# Swapping side chains on a nanobody against a plant replication factor A domain

The target is a protein from the fabids, a group of flowering plants, that contains the N-terminal domain of replication factor A protein 1. The sequence used may be just one domain of it.

Target sequence: MPVHLTPNAISAIVAGDVNSKPLVQVLDIKLIGNAQERYSLLISDAVSAEQAMLATQLNDIVKTGRVKKGSVIQLIDYVCSPIKNRKFVLSLVLH

The binder was a nanobody of 113 residues.

Starting nanobody: EVQLVESGGGVVQPGGSLRLSCVASRIDVSRYIIAWYRQTPGNQRDWLATILISGTSEYADSVKGRFTVSRDNAKNTVYLQMNSLRPEDTALYYCRDLNSDYWGQGTLVTVSS

Modelled complex:
């Protein structure tokens, strides 16, 4: 079965949508931070791509390989702050 | 550094067809999400279609059923097949790797009698 993404989900989230549960694809994963283990995911809705920080309680989904480059995930809980490079944080995902 | 080059634009009559090419160098198109956009003067770029790494495609409503995105891995090329062209499809067309912020020069499509 082909897996589809939710086009325009990223622009909606940036504009303040907190209620949708869109499908996005992970294009890249980077470990960031000096002392604390934190992951940044590059995610795409097929229209554009955006960097999102993974809430640290979710670190294991990356460390165990359940989410990797190419994974399609559903965003369940997230927030996008307009301050300091538009902080986009993923607090709950389905993979 | 230039990685994707658009070509295949030209002048066609309404109802005609045209195939655009997005030829990659330095990257393997099968490992990236490639999207097509178009732009008219004074407007923002509009998203049209995307081919995912899996080969599954996504389309904007405005082009569903008329445009088809495809990939030829042997030629490292992504295509946009445009059918049933209308005057409002006149625009500069771009392809883009969604990992990148790079925009090429585009290829001009003019649909006119």
């Amino acid at each position: 079965m082909p897996v589809h993404l939710t086009p325009n989900a990223i622009s909606a989230i940036v504009a303040g949508d907190v209620n949708s549960k869109p499908l996005v694809q992970v294009l890249d994963i980077k470990l960031i931070g000096n002392a604390q283990e934190r992951y940044s995911l590059l995610i795409s809705d097929a229209v554009s791509a955006e960097q999102a920080m993974l809430a640290t309680q979710l670190n294991d989904i990356v460390k165990t390989g359940r989410v990797k480059k190419g994974s399609v995930i559903q965003l369940i809980d997230y927030v996008c702050s307009p301050i300091k490079n538009r902080k986009f944080v993923l607090s709950l995902v389905l993979h | 550094e230039v990685q994707l080059v658009e070509s295949g634009g030209g002048v066609v009559q309404p109802g005609g067809s045209l195939r655009l090419s997005c030829v990659a160098s330095r990257i393997d198109v099968s490992r990236y999400i490639i999207a097509w956009y178009r732009q008219t003067p004074g407007n923002q770029r509009d998203w049209l279609a995307t081919i995912l790494i899996s080969g599954t495609s996504e389309y904007a409503d405005s082009v569903k059923g008329r445009f088809t995105v495809s990939r030829d891995n042997a030629k490292n090329t992504v295509y946009l097949q445009m059918n049933s062209l209308r005057p409002e499809d006149t625009a500069l067309y771009y392809c883009r790797d969604l990992n990148s912020d790079y925009w090429g020069q585009g290829t001009l499509v003019t649909v006119s009698s």

Numbering runs sequentially along each chain rather than following an antibody scheme. The target's site combined an N-terminal loop (P2 to P7), a strand carrying Q25 and L27, and a loop around A46 and V47. All structures and outcomes here come from a computational model, so they are plausible predictions that no experiment has checked.

At the start, the nanobody's Y37 hydrogen-bonded to the backbone of target V47, and its W47 and T50 to the backbone of target A46. Binder E58 hydrogen-bonded to target H4 and the backbone of L5, while binder L52 and T56 lay against the same N-terminal loop. Binder I33 and N99 met target L27, and binder L98 rested on target A46.

Each variant was made from the incumbent, the best design so far, and compared with it. Swaps always name binder residues.

## D28I, S57T and N99Y

With D28I, S57T and N99Y, the nanobody scored far below the incumbent. Binder position 28 had no lasting target contact before or after, and position 57 lost its faint touch on target H4. The pose shifted: where N99 had met target L27, the tyrosine lay against target I32, Q51, M53 and K87 and hydrogen-bonded to the backbone of F88. New contacts for one residue need not make a better interface overall.

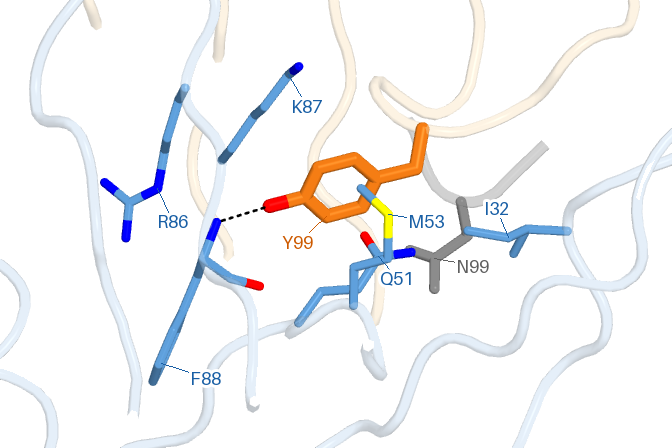
N99Y near target I32, Q51, M53, K87 and F88, with the old binder laid onto the new pose, the old side chain gray, the new one orange and target residues blue. These views use one predicted model apiece and draw its polar contacts as dashes; the text follows the consensus of the predictions, so the two can differ.

## L52Y

L52Y was expected to reduce affinity sharply. The leucine, in CDR2, had rested against target L5, a simple hydrophobic pairing. With tyrosine, the model could not place the nanobody reliably, perhaps because a rigid ring with a polar tip fitted that space poorly.

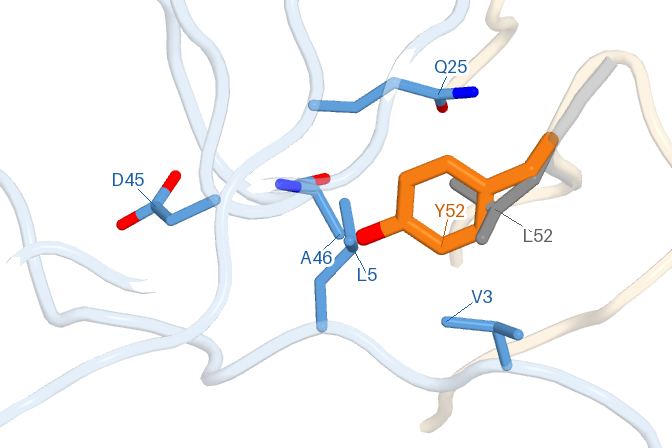
L52Y overlaid on the earlier pose, near target L5, Q25 and A46.

## A35R

A35R scored far below the incumbent. The small CDR1 alanine had only grazed target A46, and the arginine variant had no dependable pose. A long, charged side chain may have lacked room so close to the loop that the nanobody held by its backbone.

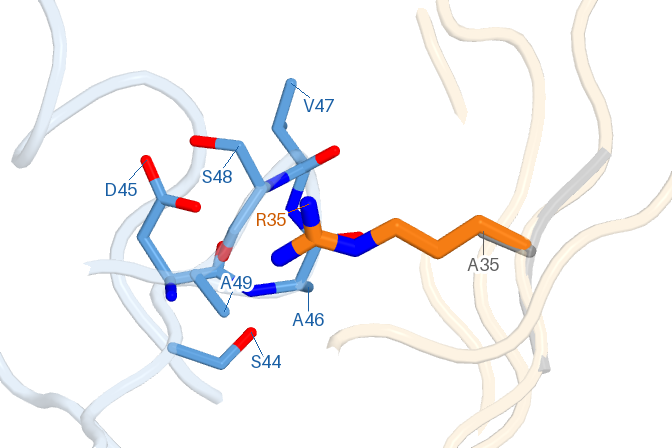
A35R overlaid on the earlier pose, beside target S44 to A49.

## L52F, T56I and N99R

Together, L52F, T56I and N99R were expected to reduce affinity greatly. The original residues had touched target L5, target P2 and H4, and target L27, respectively. No trustworthy arrangement replaced those contacts. Phenylalanine recalled the ring already tried at 52, but any of the swaps could have contributed.

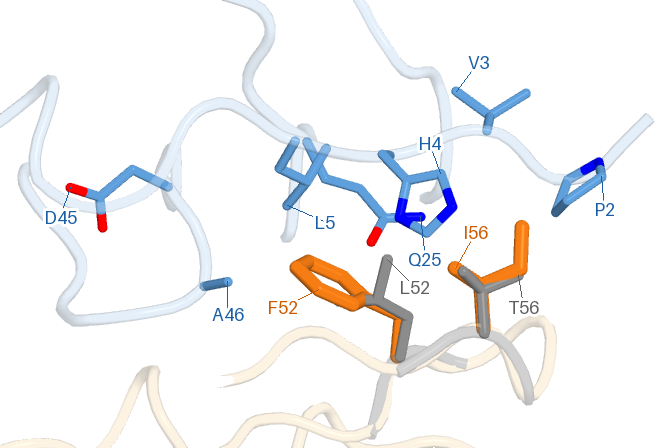
L52F and T56I overlaid on the earlier pose, near target P2, H4, L5 and Q25.

## L52R

The single swap L52R scored far below the incumbent, and the model settled on no clear binding mode. Arginine replaced a compact nonpolar neighbor of target L5 with a long, positively charged one. A leucine offers nothing to compensate a charge, which may explain the loss.

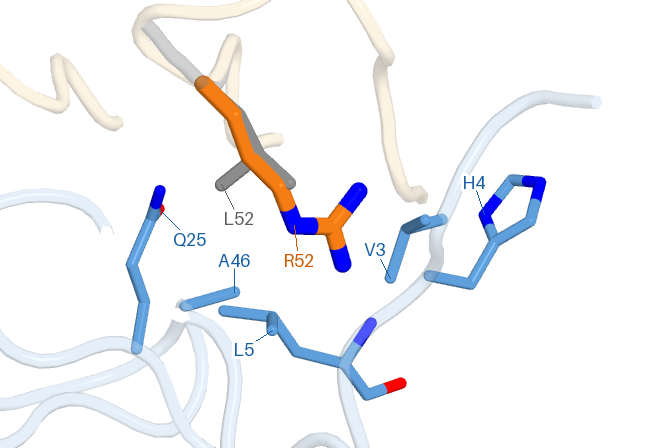
L52R overlaid on the earlier pose, near target H4, L5 and Q25.

## A35V, L52W and S57Q

A large drop in affinity was expected for A35V, L52W and S57Q. All enlarged a side chain: A35 and S57 had brushed target A46 and H4, and L52 had leaned on target L5. The new pose was too uncertain to read. Crowding was a plausible cause, though it could not be traced to one position.

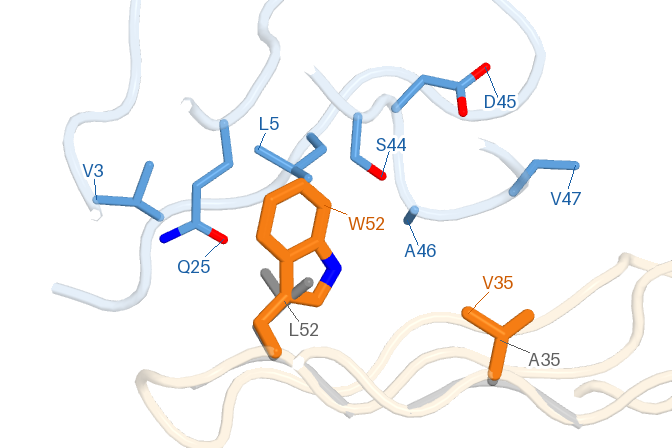
L52W and A35V overlaid on the earlier pose, near target L5, Q25, A46 and V47.

## T50S, E58L and L98K

The variant with T50S, E58L and L98K scored far below the incumbent and lacked a reliable pose. All the original residues had touched target A46. Serine kept a hydroxyl at 50, but a leucine side chain at 58 could not reproduce glutamate's hydrogen bonding to target H4 and L5, and lysine brought charge to a nonpolar contact. These were possible costs, none tested separately.

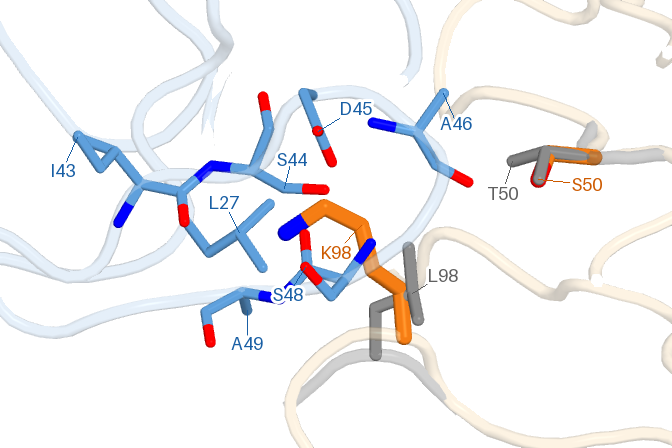
L98K and T50S overlaid on the earlier pose, near target L27, S44, A46 and S48.

## L52Q, L98V and N99W

L52Q, L98V and N99W were expected to reduce affinity steeply. They put a polar amide in place of the leucine against target L5, shortened the residue on target A46, and added a bulky ring where asparagine had met target L27. The model found no convincing placement, so their separate effects remained unknown.

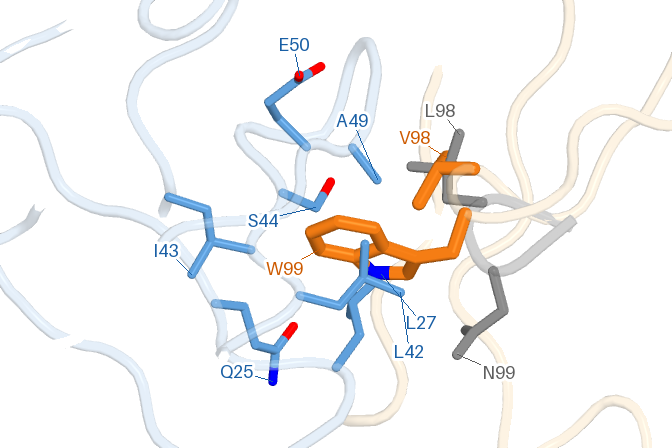
N99W and L98V overlaid on the earlier pose, near target L27, L42, S44 and A49.

## T50P

On its own, T50P scored far below the incumbent. The threonine had sat against target A46 and hydrogen-bonded to its backbone, whereas the proline variant could not be positioned with confidence. Proline has neither a hydroxyl nor a backbone NH, so it probably removed that bond and may also have distorted the binder's strand.

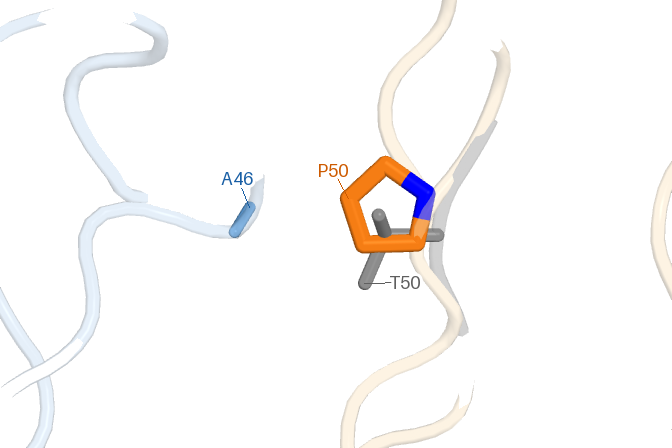
T50P overlaid on the earlier pose, next to target A46.

## L52F, T56R and N99F

Combining L52F, T56R and N99F was expected to reduce affinity by a wide margin. Rings replaced the residues that had met target L5 and L27, and arginine replaced the threonine beside target P2 and H4. No reliable complex emerged. Phenylalanine at 52 had again fared badly, although again in company.

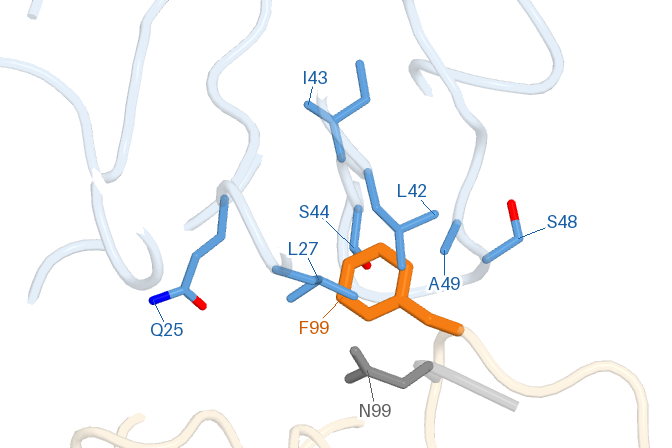
N99F overlaid on the earlier pose, near target Q25, L27, L42 and S44.

## T50L, L52E and L98H

The set T50L, L52E and L98H scored far below the incumbent, with its pose unresolved. Position 50 lost the hydroxyl suited to bonding with the backbone of target A46, while the leucines against target L5 and A46 became charged or polar. The combination may have mismatched polar and nonpolar partners in both directions.

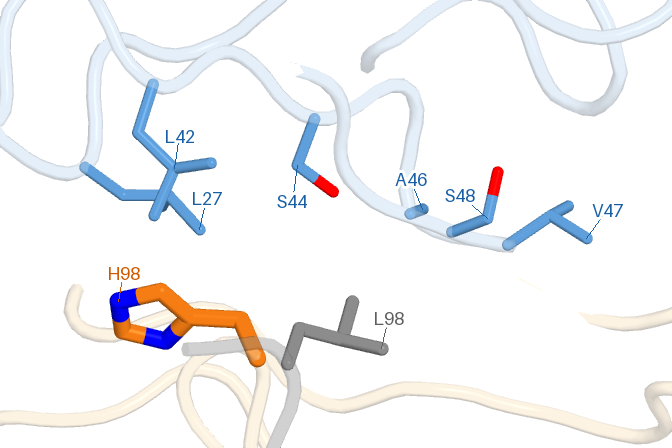
L98H overlaid on the earlier pose, near target L27, S44, A46 and S48.

## R31K, I33A and S57T

For R31K, I33A and S57T, affinity was expected to fall heavily. Binder R31 had made no persistent contact and S57 had hardly reached target H4, but I33 had covered target Q25 and L27. Trimming it to alanine was a plausible cause, although the swaps were not separated and the variant gave no clear pose to inspect.

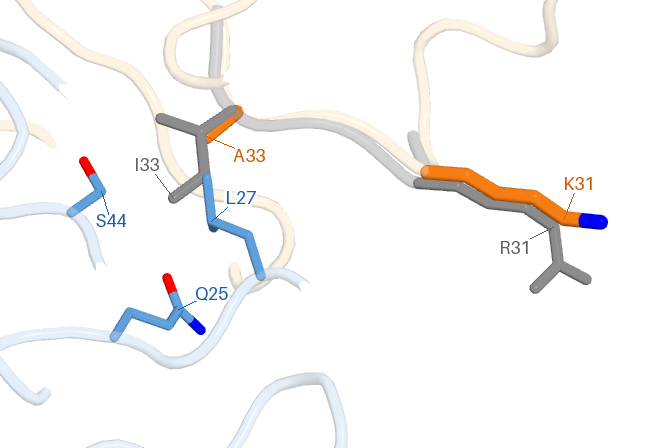
I33A and R31K overlaid on the earlier pose, near target Q25, L27 and S44.

## L52M

L52M scored far below the incumbent. Methionine is hydrophobic and close to leucine in size, yet the contact with target L5 gave way to an uncertain pose. The contacts did not explain so large an effect, though it suggested that hydrophobicity alone was not enough here.

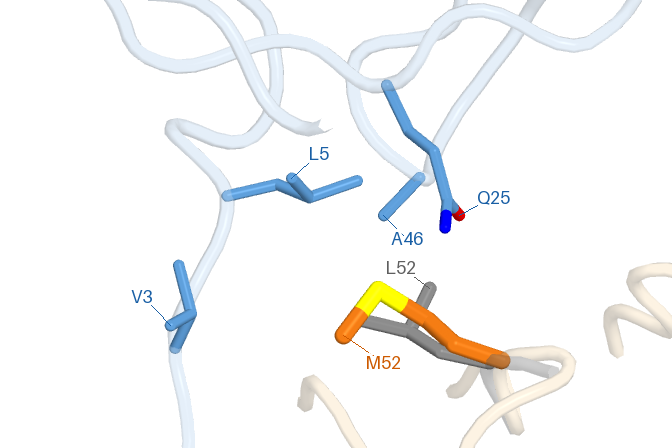
L52M near target V3, L5, Q25 and A46.

## I33V, S57L and N99D

I33V, S57L and N99D were expected to reduce affinity severely. Binder I33 and N99 had both touched target L27, and the swaps shortened one and gave the other a negative charge. Leucine added bulk where S57 had skimmed target H4. A poorer fit around target L27 was possible, but no dependable structure was available to show it.

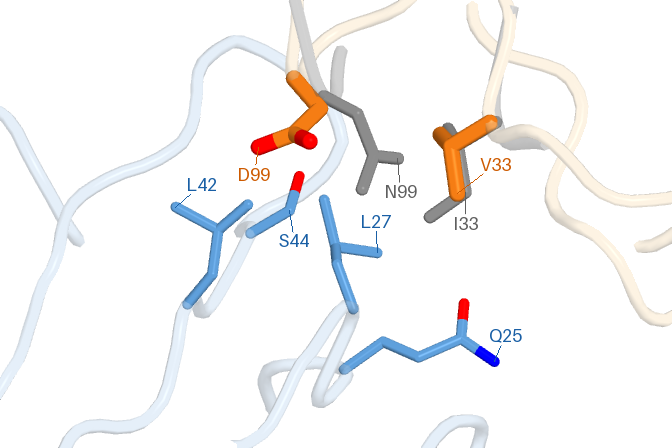
N99D and I33V overlaid on the earlier pose, near target Q25, L27 and L42.

## L52I

L52I was expected to enhance affinity, and it became the incumbent. The isoleucine kept the contact with target L5 and also reached target Q25. Next door, binder I53 now lay against Q25 and formed a backbone hydrogen bond to it. Binder W47 gained packing against target A46, while binder T56 lost touch with target P2.

Isoleucine has the same atoms as leucine but branches closer to the backbone. That shape may have let CDR2 settle against the target's strand in a way that leucine, methionine, arginine and tyrosine did not.

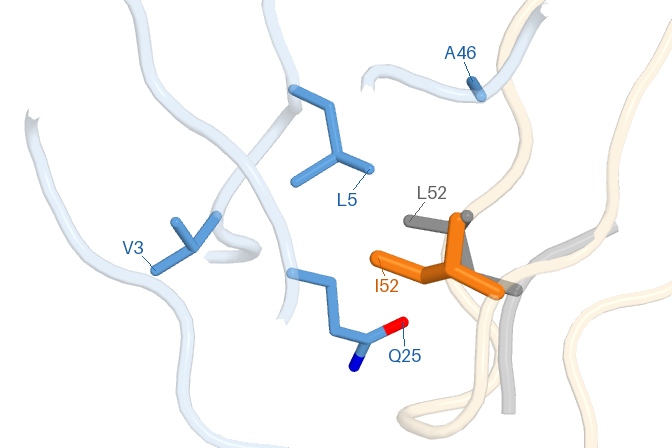
L52I near target V3, L5, Q25 and A46.

## N99Y

Added to the I52 incumbent, N99Y scored below it. In that design, N99 touched target L27 and L42. Tyrosine kept L42 and gained both contact and a hydrogen bond with target D28, but gave up L27. The new bond, possibly in competition with water, apparently did not make up for the lost hydrophobic partner.

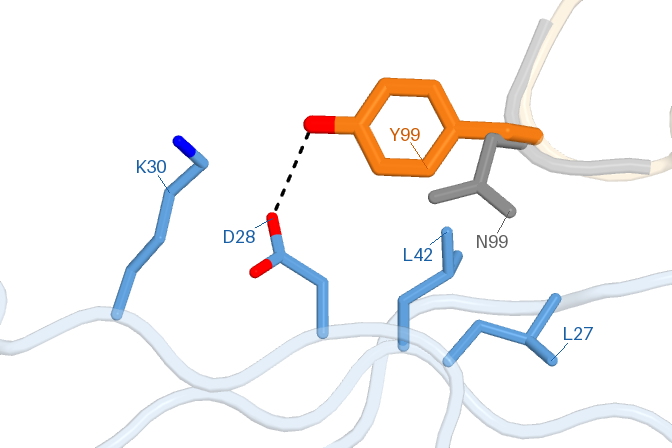
N99Y near target L27, D28, K30 and L42.

## I33L, T50S and N99R

The combination of I33L, T50S and N99R scored above the incumbent and replaced it. Leucine at 33 kept target L27 and added target A46, which binder L98 no longer touched. Serine at 50 preserved both the contact with A46 and the hydrogen bond to its backbone, so threonine's methyl group seemed dispensable.

Arginine at 99 held on to target L27 and L42, presumably through its long nonpolar stem, although its charge lay near that of target K69. No single swap could be credited with the gain. T50S and N99R had each appeared in a much poorer variant, which shows how little a combination reveals about its members.

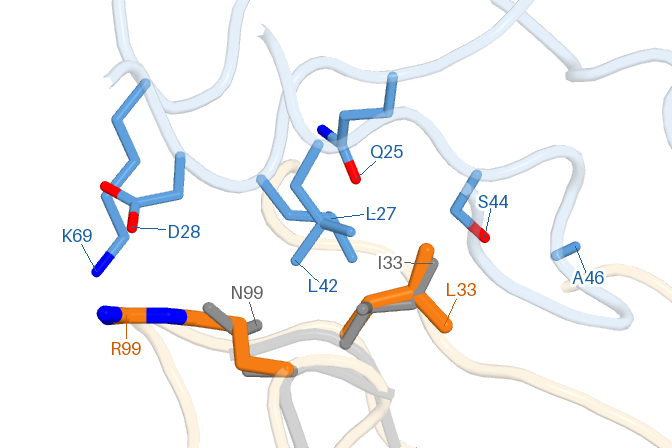
I33L and N99R near target L27, L42, A46 and K69.

## I53H, S57T and R99N

I53H, S57T and R99N were expected to reduce affinity markedly, and the model lost a clear pose. Binder I53 had lain against target Q25 and G70, with a backbone hydrogen bond to Q25, and a polar ring may have upset that fit. Position 57 had only grazed target H4. Position 99 traded the arginine on target L27 and L42 for the asparagine of earlier incumbents. Position 53 was thus a reasonable but unproven suspect.

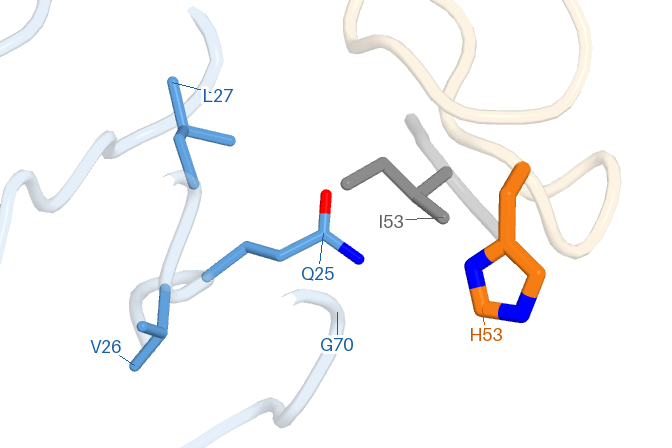
I53H overlaid on the earlier pose, near target Q25, V26, L27 and G70.

## The resulting nanobody

The best design carried I33L, T50S, L52I and N99R. It scored far above the starting nanobody, and its interface was predicted with confidence.

Final sequence: EVQLVESGGGVVQPGGSLRLSCVASRIDVSRYLIAWYRQTPGNQRDWLASIIISGTSEYADSVKGRFTVSRDNAKNTVYLQMNSLRPEDTALYYCRDLRSDYWGQGTLVTVSS

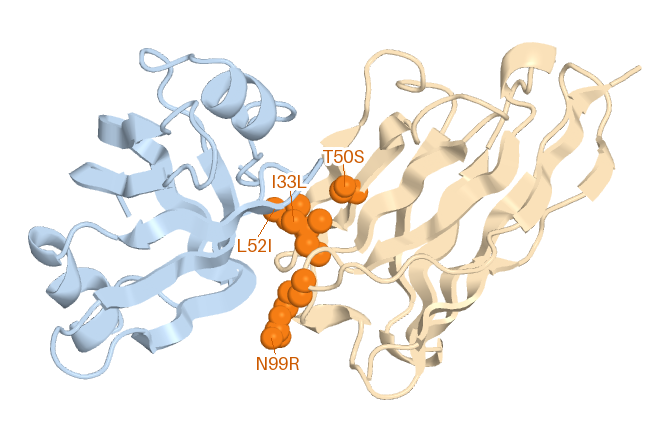
The whole final complex, with the target pale blue, the binder pale orange and side chains that differ from the start as orange spheres.

## What this target wants from a binder

The predictions favored holding the target's A46 and V47 loop by its backbone, using binder Y37, W47 and a small hydroxyl residue at 50. Binder E58 secured the N-terminal loop through hydrogen bonds to target H4 and L5, with T56 alongside H4. Y37 and W47 were never varied, so their importance was inferred from contacts alone.

The clearest preference was for isoleucine at binder position 52, between target L5 and Q25, with I53 beside it against target Q25 and G70. Around target L27, the model favored a full-sized aliphatic residue at 33, leucine in the best design, and a residue at 99 that touched both L27 and L42. Arginine did so despite the nearby target K69. Binder L98 ended up against target S48.

The predictions argued against tyrosine, arginine or methionine at 52, arginine at 35, proline at 50 and tyrosine at 99, each tested alone. Shrinking 33, replacing I53 or E58, and putting other rings or polar residues at 52 also looked unfavorable, but only in combinations. Overall, the model favored close-fitting aliphatic side chains that preserved the hydrogen bonds to the target's backbone.